Reshaping a minibinder against a Clostridium DUF3168 protein

The target was a DUF3168 domain-containing protein from Clostridium, and the sequence used may represent just one domain of it.

Target sequence: MSKTIELRKLIVKLLKEVNKSVFYENANDKAEYPYIVYNLDNMNTVNYPRNDIILTIDVWDRNKDTVTVETLADKIEDILNMLNKPNEKSFPTFYLEDRMSIDDEDPLIRRRQLKFKIENYYIGG

The binder was a 64-residue miniprotein that faced it with two helices.

Starting design: SPASRAAILDALQRLAQALQIEKHQRRQQQQQQGDDGGGDSEEDRALEAIIIALVFLYFEVFDQ

Co-folded model of the target and the binder:
Amino acid sequence: MSKTIELRKLIVKLLKEVNKSVFYENANDKAEYPYIVYNLDNMNTVNYPRNDIILTIDVWDRNKDTVTVETLADKIEDILNMLNKPNEKSFPTFYLEDRMSIDDEDPLIRRRQLKFKIENYYIGG
Amino acid sequence: SPASRAAILDALQRLAQALQIEKHQRRQQQQQQGDDGGGDSEEDRALEAIIIALVFLYFEVFDQ
């Protein structure tokens, strides 16, 4: 199985412990708040046996306050920061790099963005 | 034995992670001190080599 797909499976599994609604790249039109969207970007800055990846996670809610969106962001941070979770052929570690609040034109939309660096050591080609 | 294998895997994982965290903290300090692109010190290369060796040993034990 591709190391990228294994990594995505791990990430989806972990994010679904935080919230049932998780999307890769884009939420669909029927997404109900709160939901999580994540993206992966390869950095291509290192050679075998390590791959560096930027994981961007957006937490979305629509609410008069920010309790839900902050709580979900806190849980994601607690689960992922400094997490090492080896599988059969890879050894990924997650480092929190940034967390920010992003404003929207709709004042009820609450959005928190987390960025993690993943250092993924792997065996085989 | 299966219990010894699990204990060895756990020890290797914890040691590799401890070194990864140390490497990460050293790089954050270097970036905040305004060092240019010369952050690839002999110490950082040595840490990386040890981490790689531990990860490969982890997988050798895992495959037993």
């Amino acid at each position: 199985m591709s190391k990228t797909i294994e990594l995505r499976k791990l990430i989806v599994k972990l994010l679904k412990e935080v919230n049932k609604s998780v999307f890769y790249e884009n939420a669909n039109d029927k997404a109900e708040y709160p939901y999580i969207v994540y993206n992966l970007d390869n950095m291509n800055t290192v050679n075998y046996p390590r791959n560096d990846i930027i994981l961007t996670i957006d937490v979305w809610d629509r609410n008069k306050d920010t309790v839900t969106v902050e709580t979900l962001a806190d849980k994601i941070e607690d689960i992922l920061n400094m997490l090492n979770k080896p599988n059969e052929k890879s050894f990924p570690t997650f480092y929190l790099e940034d967390r920010m609040s992003i404003d929207d034109e709709d004042p009820l939309i609450r959005r928190r963005q987390l960025k993690f660096k993943i250092e993924n050591y792997y065996i085989g080609g | 034995s299966p219990a010894s294998r699990a204990a060895i895997l756990d020890a290797l994982q914890r040691l590799a992670q401890a070194l990864q965290i140390e490497k990460h903290q050293r790089r954050q300090q270097q970036q905040q001190q305004g060092d240019d692109g010369g952050g690839d010190s002999e110490e950082d290369r040595a840490l990386e080599a040890i981490i790689i060796a531990l990860v490969f040993l982890y997988f050798e034990v895992f495959d037993q």

The site on the target combined a stretch of strands, including Arg50, Phe91, Thr93, Tyr95, Glu119 and Tyr121, with neighbouring loops that carried Tyr48, Pro49, Met82 through Ser90, and Ile123. Every structure and binding effect described here was predicted, and none was measured. Each variant was made from the running best, initially the starting design, and compared with it.

1. The first variant carried p.Gly38Asp, and its predicted effect was neutral. Binder position 38 lay in a loop, where neither glycine nor the negatively charged aspartate kept a steady contact with the target. The substitution was not retained.

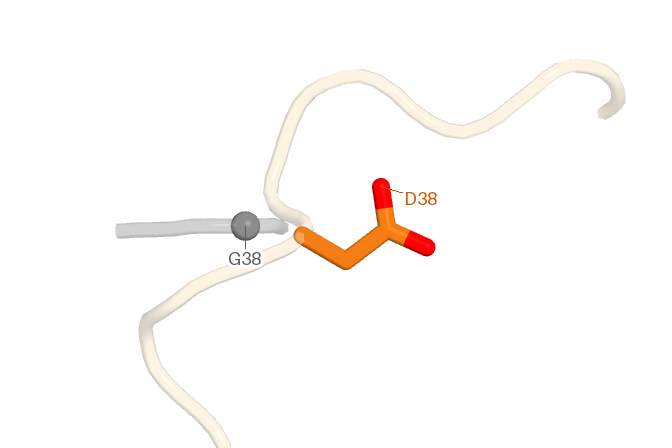
The p.Gly38Asp site, with no target residue near enough to draw; close-ups show the old side chain in gray, the new one in orange and any target residues in blue. Each close-up shows one of several predicted models, with close polar atoms joined by dashes; the text goes by what most predictions agree on, which may be fewer bonds.

2. With p.Glu48Arg, the predicted effect was strongly negative. Glu48, in the binder's second helix, had formed a salt bridge with target Arg50 and had both packed against and hydrogen-bonded to target Tyr121. Arginine gave up these interactions and placed a positive charge beside Arg50. A new salt bridge to target Glu119 apparently could not compensate, and binder Gln13 and Gln17 also lost hydrogen bonds. The design kept Glu48.

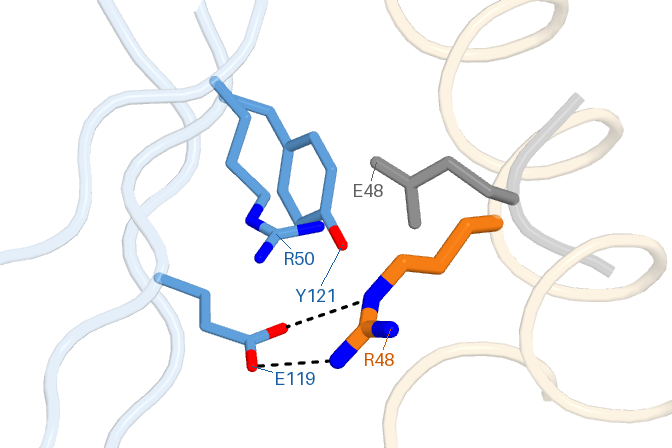
The p.Glu48Arg substitution with target Arg50, Glu119 and Tyr121.

3. Introducing p.Phe59Val brought a large predicted loss. Near the end of the second helix, the binder's phenylalanine had rested against target Glu88, Lys89, Ser90, Phe91 and Ile123, whereas valine reached only Ile123. Valine is hydrophobic too, so the likely problem was that its short, branched side chain could not cover the same surface as a ring. Phe59 stayed.

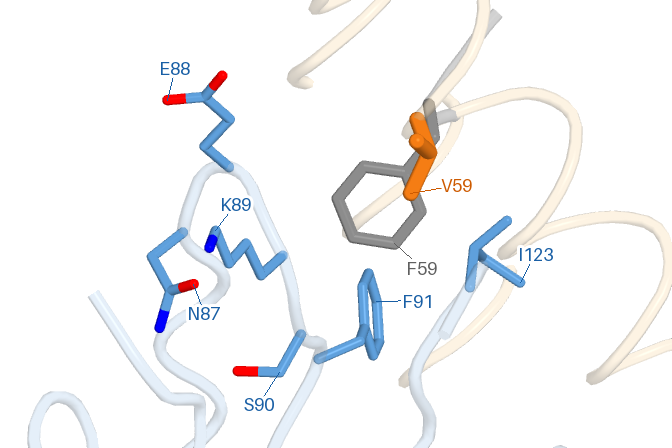
The p.Phe59Val substitution with target Asn87 through Phe91 and Ile123.

4. The substitution p.Gln20Ser was predicted to be tolerated. In the binder's first helix, Gln20 had hydrogen-bonded to target Thr93 and packed on target Tyr121. Serine lost both, but the hydrogen bond from its backbone to target Tyr95 survived, and binder Ile21 picked up target Met82 and Tyr95. Those additions may have offset the shorter side chain. The running best was unchanged.

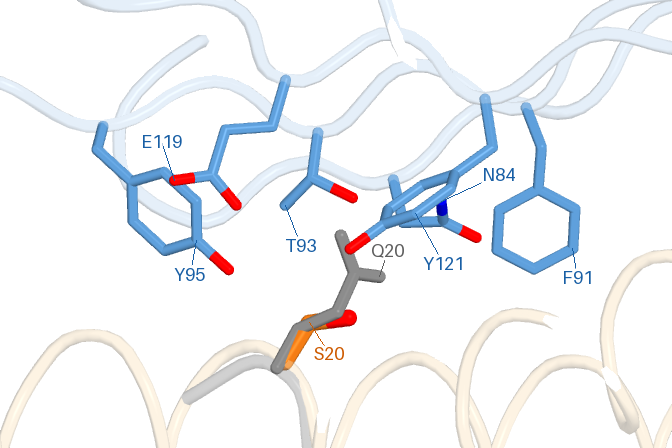
The p.Gln20Ser substitution with target Asn84, Phe91, Thr93, Tyr95, Glu119 and Tyr121.

5. For p.Phe56Ser, the predicted effect was negative. From the second helix, binder Phe56 had lain against target Pro49 and Ile123, while serine only grazed Ile123. A small polar group was probably a poor match for these nonpolar neighbours, and the variant was set aside.

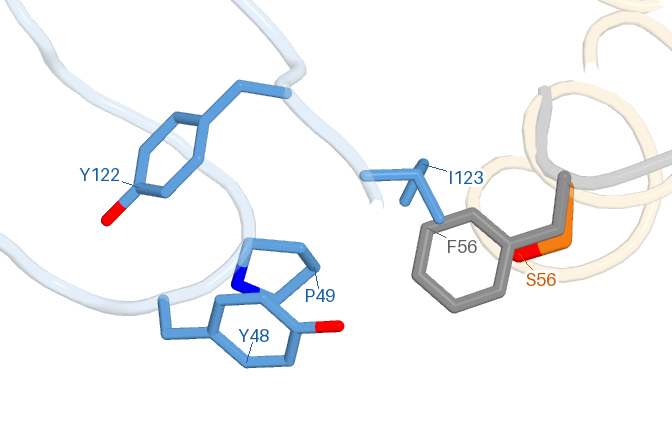
The p.Phe56Ser substitution with target Tyr48, Pro49, Tyr122 and Ile123.

6. Together, p.Gln17Glu, p.Glu48Asn and p.Ile52Val were predicted to be severely damaging. Binder Glu17 stayed against target Asn84 but lost the hydrogen bond to the backbone of target Met82, which a carboxylate cannot donate. Asn48 lost the Arg50 salt bridge and its hold on target Tyr121, while Val52 still packed on target Pro49 and Tyr121. Position 48 was a plausible culprit given variant 2, but the effects could not be separated. None was kept.

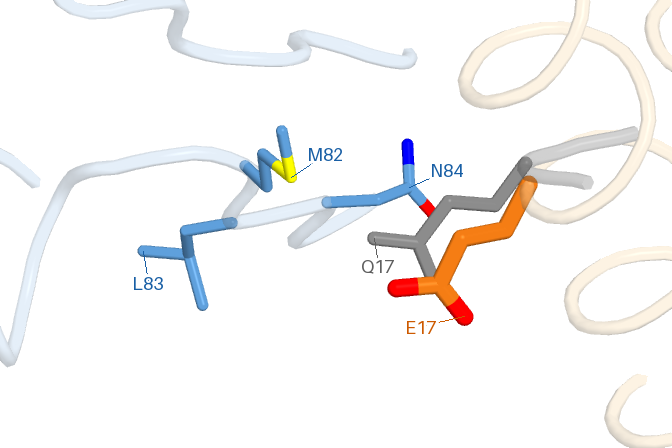
The p.Gln17Glu substitution with target Met82, Leu83 and Asn84.

7. The combination of p.Lys23Arg, p.Val55Leu and p.Phe56Trp produced a large predicted loss. In the first helix, binder Arg23 preserved lysine's salt bridge to target Glu119 but not its hydrogen bond to Tyr121. In the second, Leu55 added target Ile123 to its existing partners, Phe91 and Tyr121, and Trp56 kept Ile123 but left Pro49. Each substitution was conservative yet bulkier, so together they may have disturbed the fit. The variant was dropped.

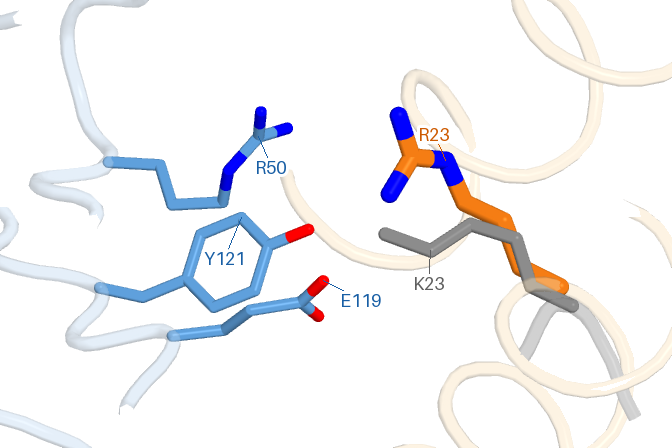
The p.Lys23Arg substitution with target Arg50, Glu119 and Tyr121.

8. Making p.Glu42Gln left predicted binding essentially unchanged. This second-helix position had no lasting target contact with or without its charge. A salt bridge appeared between binder Arg27 and target Glu119, to no evident benefit, and the starting design remained the running best.

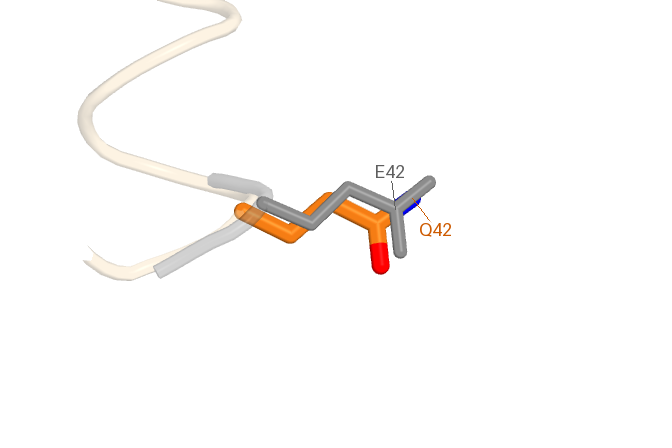
The p.Glu42Gln site, with no target residue near enough to draw.

9. The predicted effect of p.Phe62Tyr was neutral. At the binder's far end, either ring leaned on target Glu88, and the added hydroxyl found no hydrogen-bond partner on the target. Tyrosine was not adopted.

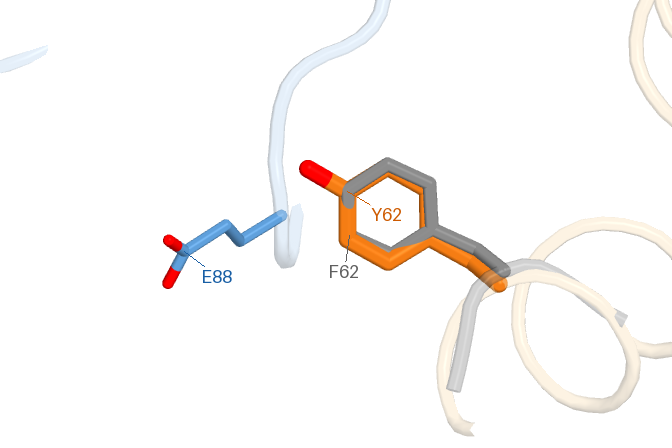
The p.Phe62Tyr substitution with target Glu88.

10. Combining p.Gln17Phe, p.Gln31Lys and p.Phe62Ala was predicted to be advantageous. Binder Phe17 traded a hydrogen bond to the backbone of target Met82 for packing across Met82, Asn84 and Thr93, and binder Ile21 also settled against Met82. Lys31, farther along the first helix, merely brushed target Glu97, while Ala62 gave up the contact with Glu88. Better nonpolar coverage of the methionine was a plausible explanation, though no substitution was isolated. All three were carried forward as the running best.

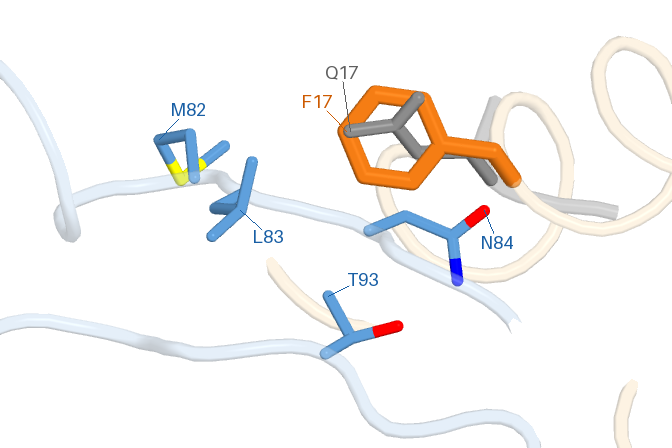
The p.Gln17Phe substitution with target Met82, Leu83, Asn84 and Thr93.

11. The variant with p.Phe59Gln showed a predicted loss. Like valine, glutamine kept only target Ile123 and let go of the stretch from Glu88 to Phe91. Binder Phe56 also lost a contact it had by then made with target Tyr48. A flexible polar chain seemed unable to stand in for a broad aromatic face, so Phe59 remained.

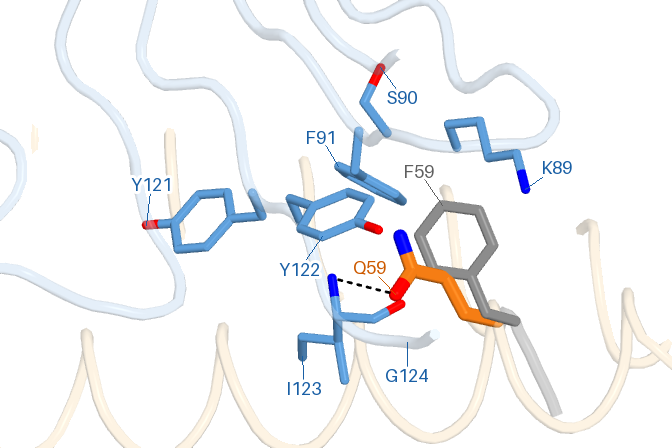
The p.Phe59Gln substitution with target Lys89, Ser90, Phe91 and Tyr121 through Gly124.

12. Next came p.Phe17Leu, which was predicted to be tolerated. Binder Leu17 packed on target Asn84 but no longer on Met82 or Thr93. The ring's wider reach therefore seemed dispensable, which cautioned against crediting it with the gain in variant 10. With no improvement, the running best kept phenylalanine.

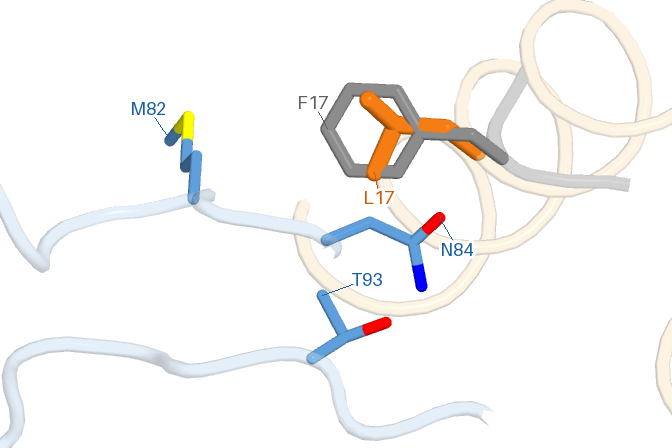
The p.Phe17Leu substitution with target Met82, Asn84 and Thr93.

13. For p.Gln20Leu, p.Glu48Gln and p.Ile52Arg together, the predicted effect was negative. Binder Leu20 still packed on target Tyr121 but could not hydrogen-bond to Thr93. Uncharged Gln48 hardly met target Arg50 and lost Tyr121, while Arg52 kept only target Pro49. Binder Lys23 lost its hydrogen bond to Tyr121 too. Loosening both the charge pair and the hold on this tyrosine probably contributed, though blame could not be divided. The variant was discarded.

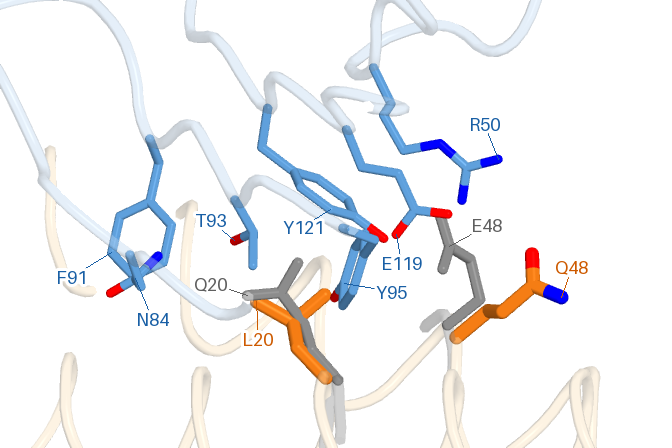
The p.Gln20Leu and p.Glu48Gln substitutions with target Arg50, Asn84, Phe91, Thr93, Tyr95, Glu119 and Tyr121.

14. A variant carrying p.Gln28Met, p.Gln32Arg and p.Phe56Leu had no clear predicted effect. In the first helix, binder Met28 just skimmed target Glu97 and Arg32 stayed clear of the target. Leu56 lost target Tyr48 and Pro49 and scarcely reached Ile123, much like serine in variant 5, so these contacts did not explain the different outcome. Leucine's nonpolar character, or a new salt bridge from binder Arg27 to target Glu97, may have cushioned the change. Nothing was carried forward.

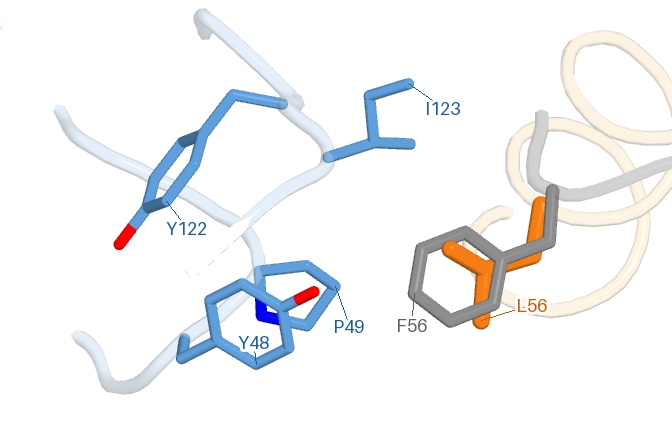
The p.Phe56Leu substitution with target Tyr48, Pro49, Tyr122 and Ile123.

15. The set of p.Gln13Met, p.Lys23Tyr and p.Phe59Trp was predicted to be highly damaging. In the first helix, binder Met13 still packed on target Pro86 and Phe91 but lost glutamine's hydrogen bonds to Asn84. Tyr23 forfeited both the salt bridge to target Glu119 and the hydrogen bond to Tyr121. Trp59 actually extended its packing and hydrogen-bonded to the backbone of target Asn87 and Glu88. The polar losses may have outweighed this, although tryptophan was never tested alone. The running best stood.

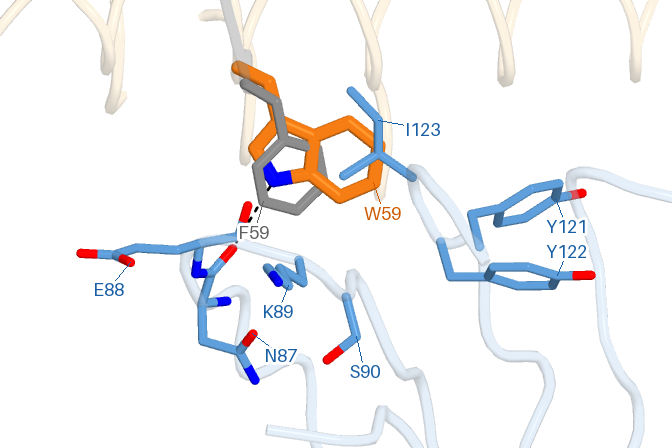
The p.Phe59Trp substitution with target Asn87 through Ser90 and Tyr121 through Ile123.

16. With p.Arg27Leu, the predicted effect was neutral. The binder's first-helix arginine had sat near the similarly charged target Lys117, while leucine made no steady contact. Relieving that apparent repulsion brought no evident benefit, and Arg27 was kept.

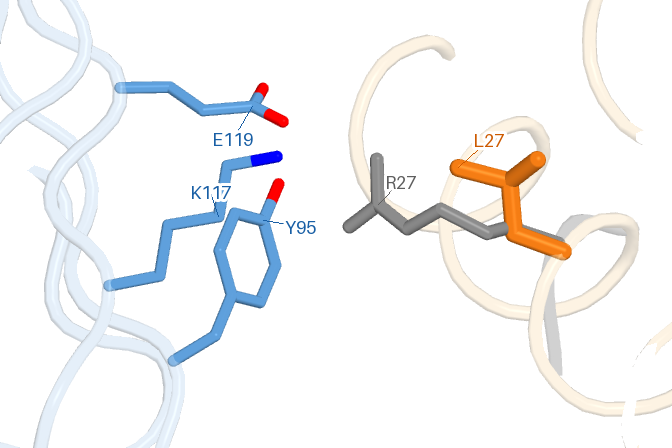
The p.Arg27Leu substitution with target Tyr95, Lys117 and Glu119.

17. Applying p.Arg27Lys, p.Ile51Asn and p.Phe56Tyr led to a predicted loss. Binder Lys27 had no steady partner. Asn51, in the second helix, kept isoleucine's contact with target Tyr121 and added a hydrogen bond, but Tyr56 came away from target Tyr48, Pro49 and Ile123. Binder Gln13 and Phe17 also lost some packing. Adding polarity at two nonpolar positions may have cost more than the new bond returned. These substitutions were not retained.

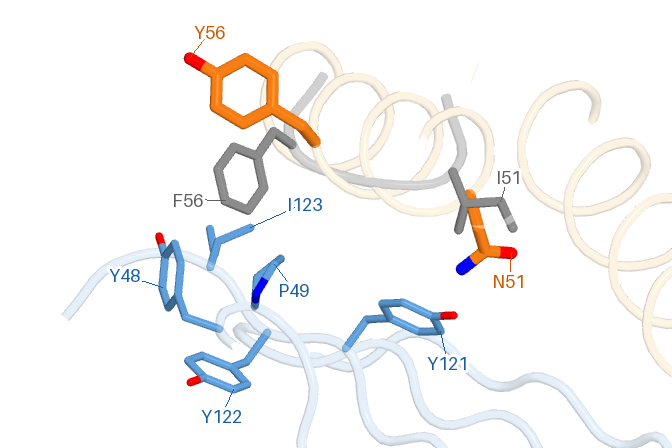
The p.Phe56Tyr and p.Ile51Asn substitutions with target Tyr48, Pro49, Tyr121, Tyr122 and Ile123.

18. For p.Ser1Gly, the predicted effect was positive. Neither residue at the binder's N-terminus held a steady target contact. Elsewhere, binder Gln20 gained packing and a hydrogen bond at target Met82, Gln13 rearranged its bonding to target Asn84 and left Phe91, and Phe17 left Asn84. These distant shifts did not clearly explain the gain. The variant became the running best.

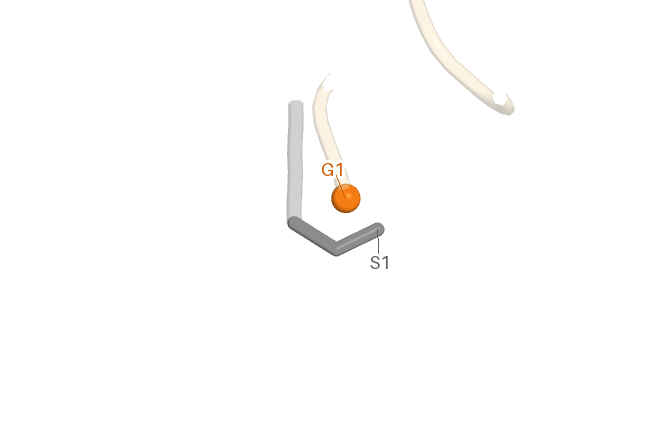
The p.Ser1Gly site, with no target residue near enough to draw.

Variant 18 was the best design overall, carrying p.Ser1Gly, p.Gln17Phe, p.Gln31Lys and p.Phe62Ala. It was predicted to bind better than the starting design, with a confidently modelled interface.

Final design: GPASRAAILDALQRLAFALQIEKHQRRQQQKQQGDDGGGDSEEDRALEAIIIALVFLYFEVADQ

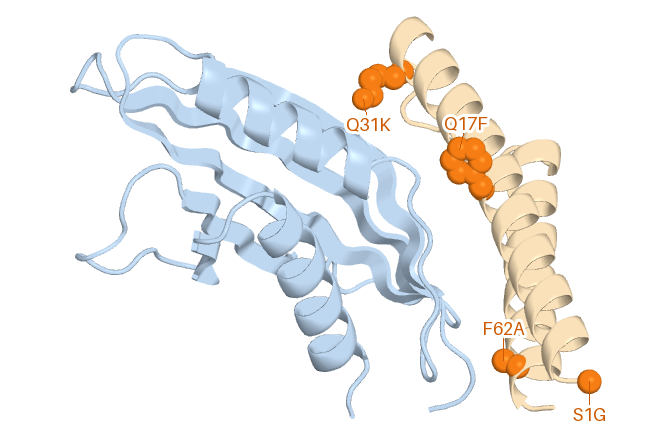
The final complex, with the target in pale blue, the binder in pale orange and side chains that differ from the start as orange spheres.

For this target, the predictions most clearly favored an acidic side chain at binder position 48, pairing with target Arg50 and bonding to Tyr121, and a phenylalanine at 59, spanning target Lys89 to Phe91 and Ile123. Position 56 appeared to prefer a nonpolar residue, with leucine tolerated in one combination. Binder Ile51, Ile52, Val55 and Tyr58 supplied further packing around target Tyr121 and Phe91, though none was tested alone.

On the first helix, the predictions favored keeping binder Gln13 against target Asn84 and Lys23 against target Glu119 and Tyr121, on evidence from combined substitutions only. Phenylalanine and leucine served about equally at 17, and positions 20, 27, 38, 42 and 62 each tolerated a change. The predictions argued against a positive charge at 48, a small or polar residue at 59 and serine at 56, and they suggested caution about enlarging several interface residues at once.